Engineer: The target is a cytoplasmic protein from Betaproteobacteria, and the site mixes exposed hydrophobic side chains with charged loops and polar backbone. How does a binder cover the oily parts while satisfying the polar groups it takes out of water?

Target: MKPSYVVLKNNHYTSDKFRSDYVSGEALYSEIGLDQAALIKQNSGYVNTCATRMSLALIKSGVPIHGRLKVKNGKYKGRTVEPGAKLLADQLASPHALGKPQIFKATDAPAKLTGKKGVVFFWKIDGYGGGHIDVIETTNSTQVCNSACYFSAKEVWFWPLD

Starting minibinder, 82 residues: MKKRLFEIEIKRKGEVARRAHILSKSKKLTLSLEPEDEDNVVLTVKADGKTIVTEKLHPRGKTKEDKKLEAQVVSSREVEVE

The predicted pose of the binder on its target:
């Protein structure tokens, strides 16, 4: 049940403020009928939106996702999203989702990912300690995540997509 | 085959706003940031005089200082690519 890279990428909202197609966390949560500011007051972890962005992109791409937040508005009302990056990555590692990822030491990952595209998860990001999940495409010269790449992490998990 | 893995930082007001990685056979990169218009700055990366990356950036803000960016190579190392 793997989407194509292009379909997933096109459904994935970037959090990169340098992009003209940037979508704020507030706008992201508003689309699914939730108030990010209210969520942050309950748990400051909701400042980090990467897993919600990926959950929604997967749902829009036809990949069922289970998570701790219910979508309360829009086309996907009644579905759930997972706001936690590690929990989402663990779910995606299931054979019924994206399957077993390739796992690299982060220092090796830029070289190992040359010429590949798909879903990437950065685990134990230096200075932050948490995770970031994103789509990535690479050329012989660059690695481009849709929001951000964190090759200072301890581990990089990768699911190739066609 | 061996290439050099460069880490690049883009800073805004002294804070790192973005990190990027570039693989190249070159031992050195040249970076430039040139305003294209009021809202866009173009990052160009050259290796041995040849452009290998061009990226249009949209720094948000109301003042020239808010939109000012700096870019630099902060590290590099040799890696095996296969």
């Amino acid at each position: 049940m793997k989407p194509s890279y292009v379909v997933l990428k096109n459904n994935h909202y970037t959090s990169d403020k340098f992009r003209s197609d940037y979508v704020s966390g507030e706008a992201l949560y508003s689309e699914i009928g939730l108030d990010q500011a209210a969520l942050i007051k309950q748990n400051s972890g909701y400042v980090n939106t990467c897993a919600t962005r990926m959950s929604l992109a997967l749902i829009k791409s036809g990949v069922p996702i289970h998570g701790r937040l219910k979508v309360k508005n829009g086309k996907y009302k009644g579905r759930t999203v997972e706001p936690g990056a590690k929990l989402l990555a663990d779910q995606l590692a299931s054979p019924h989702a994206l399957g077993k990822p390739q796992i690299f030491k982060a220092t090796d990952a830029p070289a190992k990912l040359t010429g590949k595209k798909g879903v990437v998860f950065f685990w134990k990001i230096d200075g932050y300690g948490g995770g970031h999940i994103d789509v990535i495409e690479t050329t012989n010269s660059t690695q481009v995540c849709n929001s951000a790449c964190y090759f200072s992490a301890k581990e990089v998990w990768f699911w190739p997509l066609d | 085959m061996k290439k050099r893995l460069f880490e690049i930082e883009i800073k805004r007001k002294g804070e790192v706003a973005r990190r990027a990685h570039i693989l190249s056979k070159s031992k050195k990169l040249t970076l430039s940031l040139e305003p294209e218009d009021e809202d866009n700055v173009v990052l160009t990366v050259k290796a041995d005089g040849k452009t290998i990356v061009t990226e249009k950036l949209h720094p948000r803000g109301k003042t020239k200082e808010d939109k000012k960016l700096e870019a630099q190579v902060v590290s590099s190392r040799e890696v095996e690519v296969e």

Analyst: Mutating the binder offers clues. All structures and binding outcomes here are computational estimates, and none has been measured.

Engineer: Binder V81, on a strand, rests against target T114. Does the binder attach better after V81I?

Analyst: No, it is predicted to attach about as before, so the start remains the running best. Isoleucine meets target A111 instead, apparently an even trade.

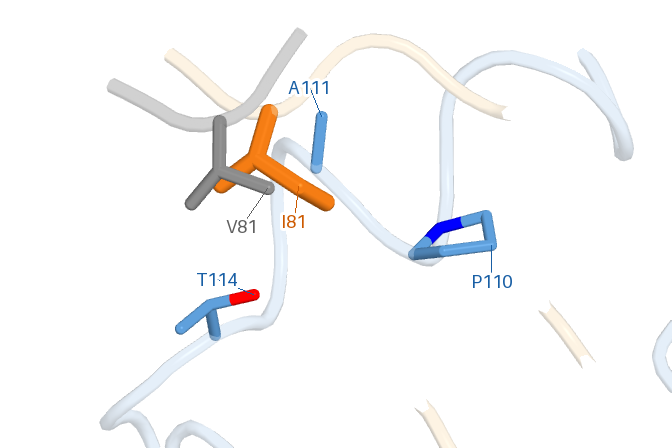
V81I near target P110, A111 and T114, with the old side chain gray, the new one orange and target residues blue. Here and below, any dashes link polar atoms that lie close in one sampled model; the discussion ignores those that don't recur across predictions.

Engineer: Binder loop residue R60 hydrogen-bonds to the backbone of target K17 and R19. Does R60I do anything to binding?

Analyst: Yes, it weakens predicted binding, so R60 stays. Isoleucine only grazes target K17, the pose shifts, and binder L23 loses its backbone bond to target S141. Arginine's hydrogen-bond donors probably help position the binder.

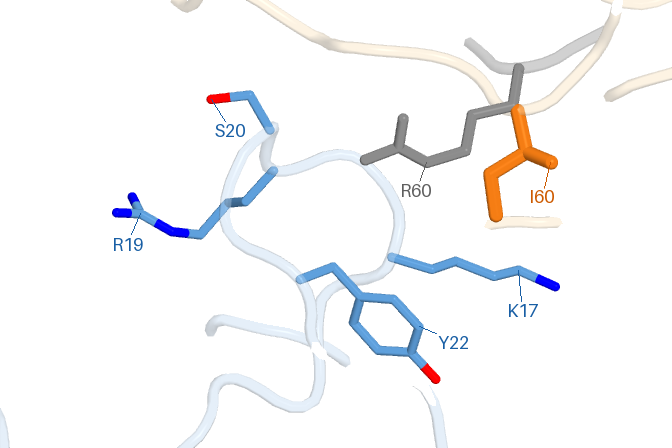
R60I beside target K17, R19, S20 and Y22.

Engineer: Binder L5 touches target P110, loop residue H58 pairs backbones with target F18, and binder L69 leans on that phenylalanine. Would L5M, H58R and L69D leave it binding any differently?

Analyst: Yes, far more weakly by prediction, and all are dropped. No reliable pose emerges. Charge beside an oily ring could be costly, but no mutation is isolated.

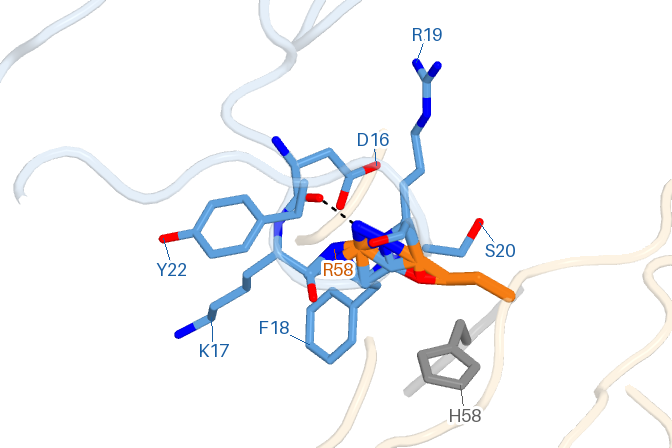
H58R near target D16, F18 and S20.

Engineer: Binder K11 and loop residue R19 have no steady contacts, while strand residue V53 brushes target T142. Is attachment better after K11A, R19P and V53Y?

Analyst: Yes, predicted attachment improves, making this the running best. Y53 sits against target T142, P19 meets target A148, and A11 grazes target F18. Tyrosine's reach and proline's stiffness may both help, though the credit cannot be divided.

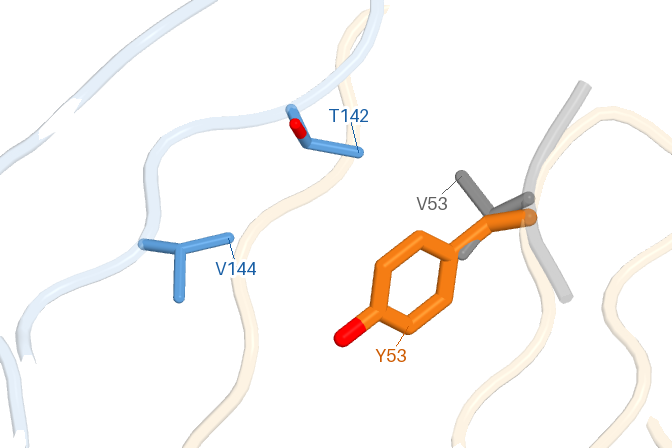
V53Y beside target T142 and V144.

Engineer: Binder P19 touches target A148. Strand residue H21 pairs backbones with target Q143 and contacts C149 and F151, while binder E36 has no steady partner. Do P19Q, H21F and E36I affect binding?

Analyst: Yes, they weaken modelled binding and are discarded. Q19 only skims the target, F21 moves to target T142, and I36 stays unengaged. Binder R18 also loses its salt bridge to target D16, suggesting a disturbed loop.

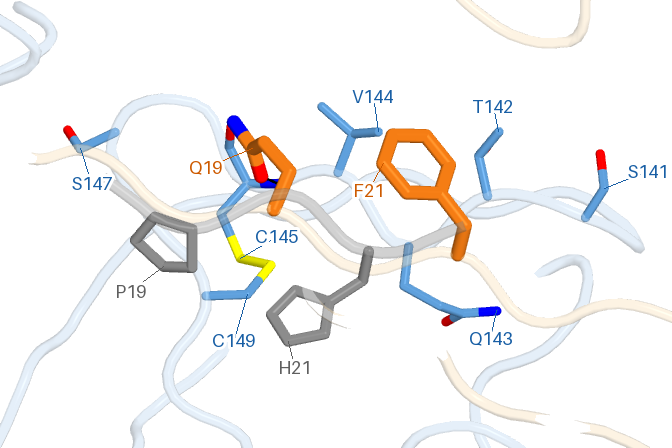
H21F and P19Q near target T142, Q143, C145 and C149.

Engineer: Would H21L alone, replacing that ring against target C149 and F151, bind differently from the running best?

Analyst: Yes, more weakly in the prediction, so histidine stays. Leucine keeps both contacts and adds target C145, but its backbone bond moves from target Q143 to V144. Hydrophobic contact alone seems insufficient here.

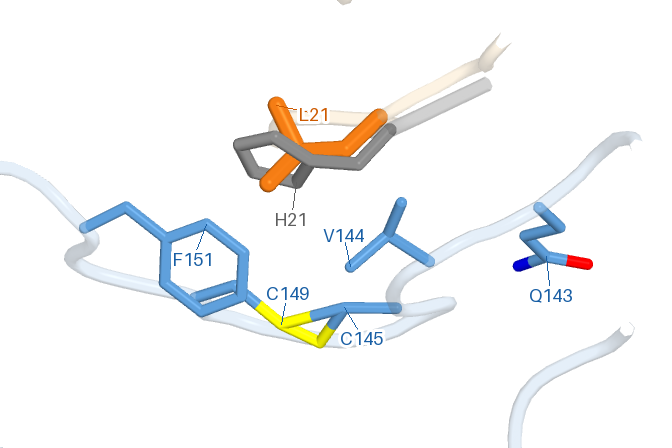
H21L among target Q143, V144, C145, C149 and F151.

Engineer: Binder R18 salt-bridges target D16 and touches F18. Binder L23 pairs backbones with target S141 and contacts Q143, while binder R77 skims the target helix around T107. Do R18H, L23S and R77S improve attachment?

Analyst: No, predicted attachment is far poorer, and none is kept. H18 merely brushes target A148, S23 hydrogen-bonds to target S141's backbone, and S77 has no steady contact. Losing the salt bridge and packing together is a plausible cause.

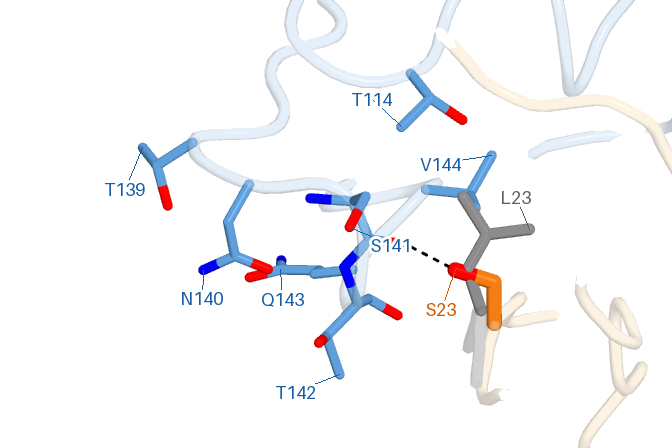
L23S near target N140, S141 and Q143.

Engineer: Binder I10 contacts target F18, Y53 covers target T142, and R77 lightly touches the helix. Do I10L, Y53I and R77L change binding at all?

Analyst: Yes, they greatly weaken computed binding, so the running best stands. Without a dependable pose, contacts cannot explain the loss.

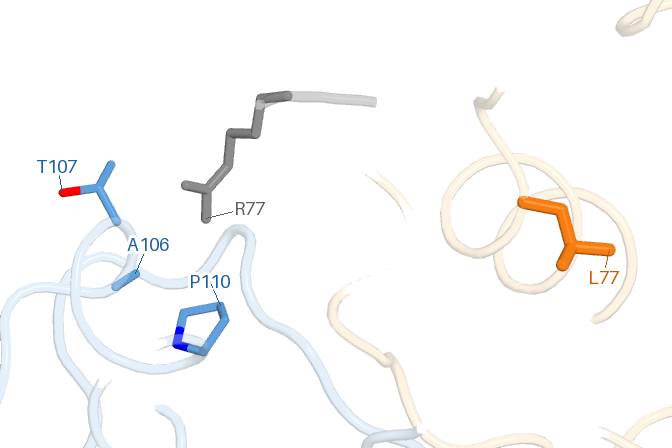
R77L, laid onto the earlier design's pose, near target A106, T107 and P110.

Engineer: Binder R12 lies against target F18, H21 against target C149 and F151, and E80 just reaches target A111. Would the strand mutations R12Q, H21Y and E80H make it bind differently?

Analyst: Yes, more strongly by prediction, and all three carry forward. Those contacts persist, and Y21 adds a hydrogen bond to target F151's backbone. A ring with a polar tip plausibly suits this spot, which also fits the leucine and phenylalanine results, though tyrosine's contribution is not isolated.

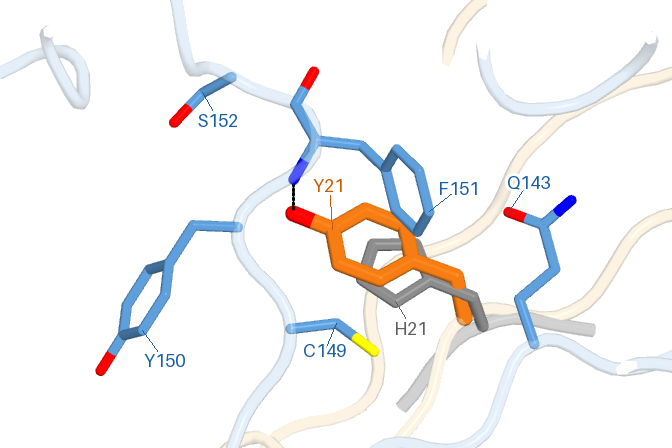
H21Y beside target Q143, C149 and F151.

Engineer: Binder Q12 touches target F18, and A20 grazes target Q143 and V144. Binder R77 now bonds to target A106's backbone and rests on T107. Does the binder attach better after Q12L, A20V and R77V?

Analyst: No, it is expected to attach far less well, so they are dropped. L12 still touches target F18, but neither valine has a steady contact, and binder Y21 loses its bond to target F151. The missing hydrogen bonds may explain it.

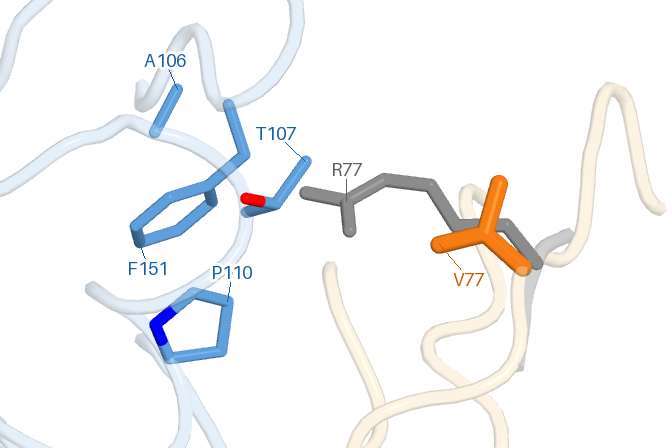
R77V near target A106, T107, P110 and F151.

Engineer: Binder A17 and L69 contact target F18, which binder L57 only brushes. Do A17H, L57Q and L69R do anything to binding?

Analyst: Yes, predicted binding falls sharply, and none is kept. H17 and Q57 contact the ring, but R69 disengages and binder R60 loses its bonds to target K17 and R19. Target F18 may prefer less polar surroundings.

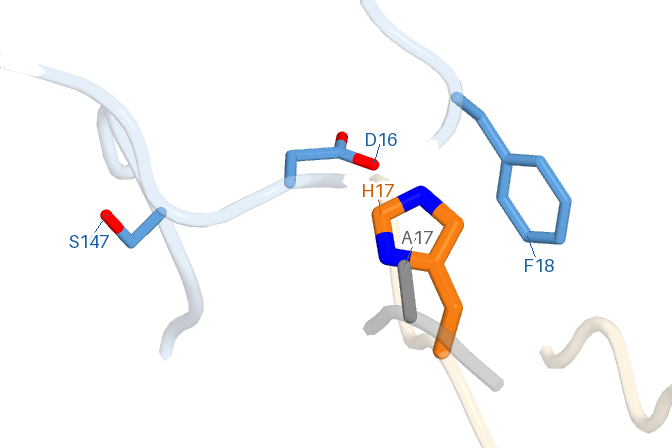
A17H near target D16, F18 and S147.

Engineer: Binder L5 touches target P110, P19 now pairs backbones with target C145, and Y21 bonds to target F151. Would L5V, P19V and Y21R bind any differently?

Analyst: Yes, far more weakly as modelled, so the running best holds. V5 keeps its contact, but V19 disengages. R21 still lies against target F151, without that hydrogen bond or the target C149 contact. The losses at binder positions 19 and 21 are the likelier causes.

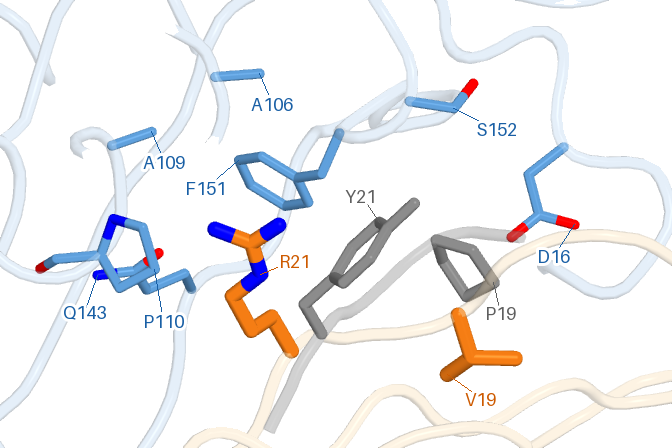
Y21R and P19V with target P110, Q143 and F151.

Engineer: Binder strand residue E55 sits close to target D16, another negative charge. Is attachment better after E55S?

Analyst: Yes, it is predicted to attach better and becomes the running best. Serine makes no steady target contact, so the gain probably comes from removing repulsion.

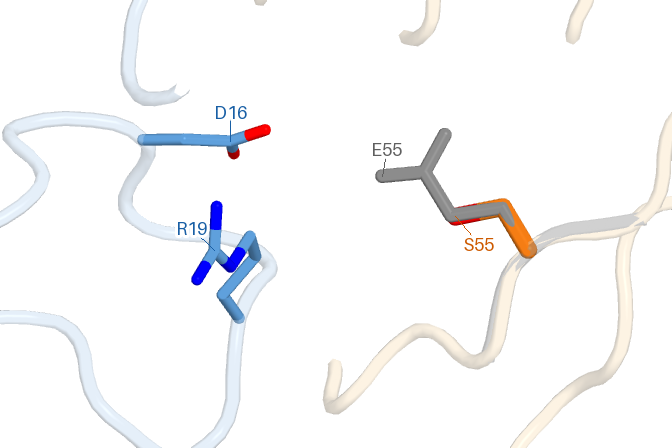
E55S near target D16 and R19.

Engineer: Binder A11 grazes target F18, P19 pairs with target C145, and R77 bonds to the backbone of target A106 and F151. Do A11V, P19F and R77L affect binding?

Analyst: Yes, they weaken predicted binding greatly and are discarded. The pose is too uncertain to show why, although leucine cannot supply arginine's side-chain hydrogen bonds.

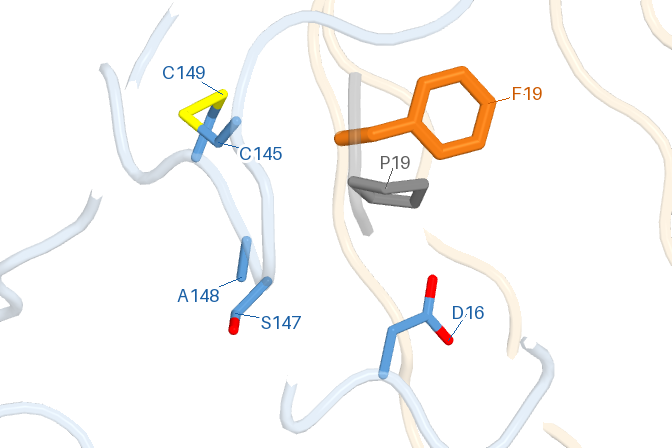
P19F near target C145, A148 and C149.

Engineer: Would P19E alone, at the loop position paired with target C145, bind differently from the running best?

Analyst: Yes, far more weakly by prediction, so proline stays. Glutamate loses that pairing and scarcely reaches target C149. Binder R18 loses its backbone bond to target C149, and binder A20 leaves target V144. Proline probably shapes the loop so that its neighbours fit too.

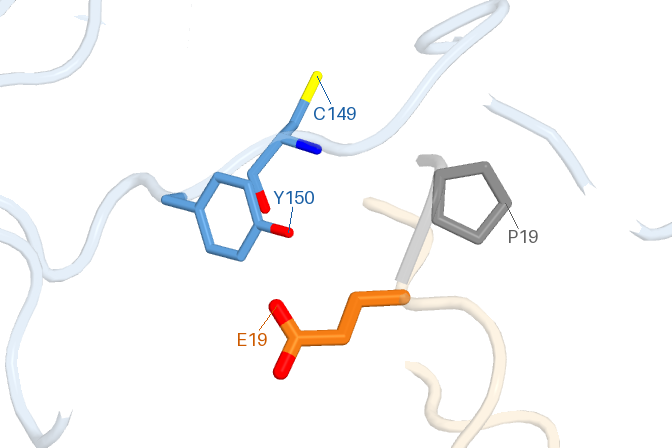
P19E near target C149 and Y150, with the old binder laid onto the new pose.

Engineer: Which design is best overall?

Analyst: The one carrying K11A, R12Q, R19P, H21Y, V53Y, E55S and E80H. It is predicted to bind far better than the start, with a confidently modelled interface.

Final sequence: MKKRLFEIEIAQKGEVARPAYILSKSKKLTLSLEPEDEDNVVLTVKADGKTIYTSKLHPRGKTKEDKKLEAQVVSSREVHVE

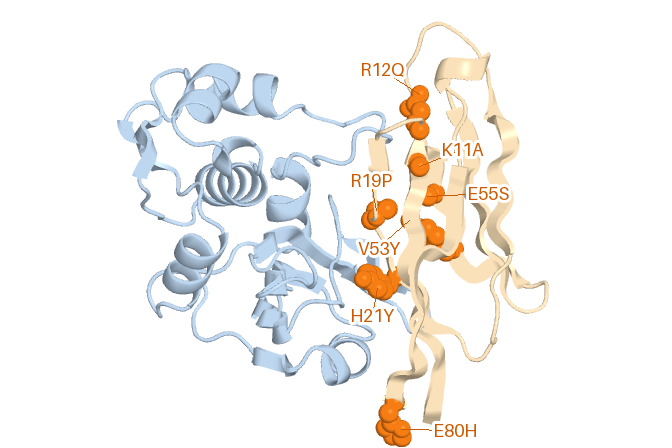
The final complex, with the target pale blue, the binder pale orange and side chains that differ from the start as orange spheres.

Engineer: What does this target want from a binder?

Analyst: The predictions favor backbone pairing, from binder R18, P19, Y21 and L23 to target C149, C145, Q143 and S141 respectively. Along that binder stretch, they favor rigid proline at 19 and a hydrogen-bonding ring at 21. Binder Y53 covers target T142 and V144, while a mostly nonpolar group, binder I10, Q12, A17 and L69, surrounds target F18.

They also favor arginines that reach target backbone from binder 60 and probably 77, where every replacement fares badly but always alongside other mutations. Small, neutral serine suits binder 55.

On single-mutation evidence, the predictions argue against glutamate at binder 19 or 55, leucine at 21 and isoleucine at 60. Less certainly, they argue against charge at binder 69, beside target F18.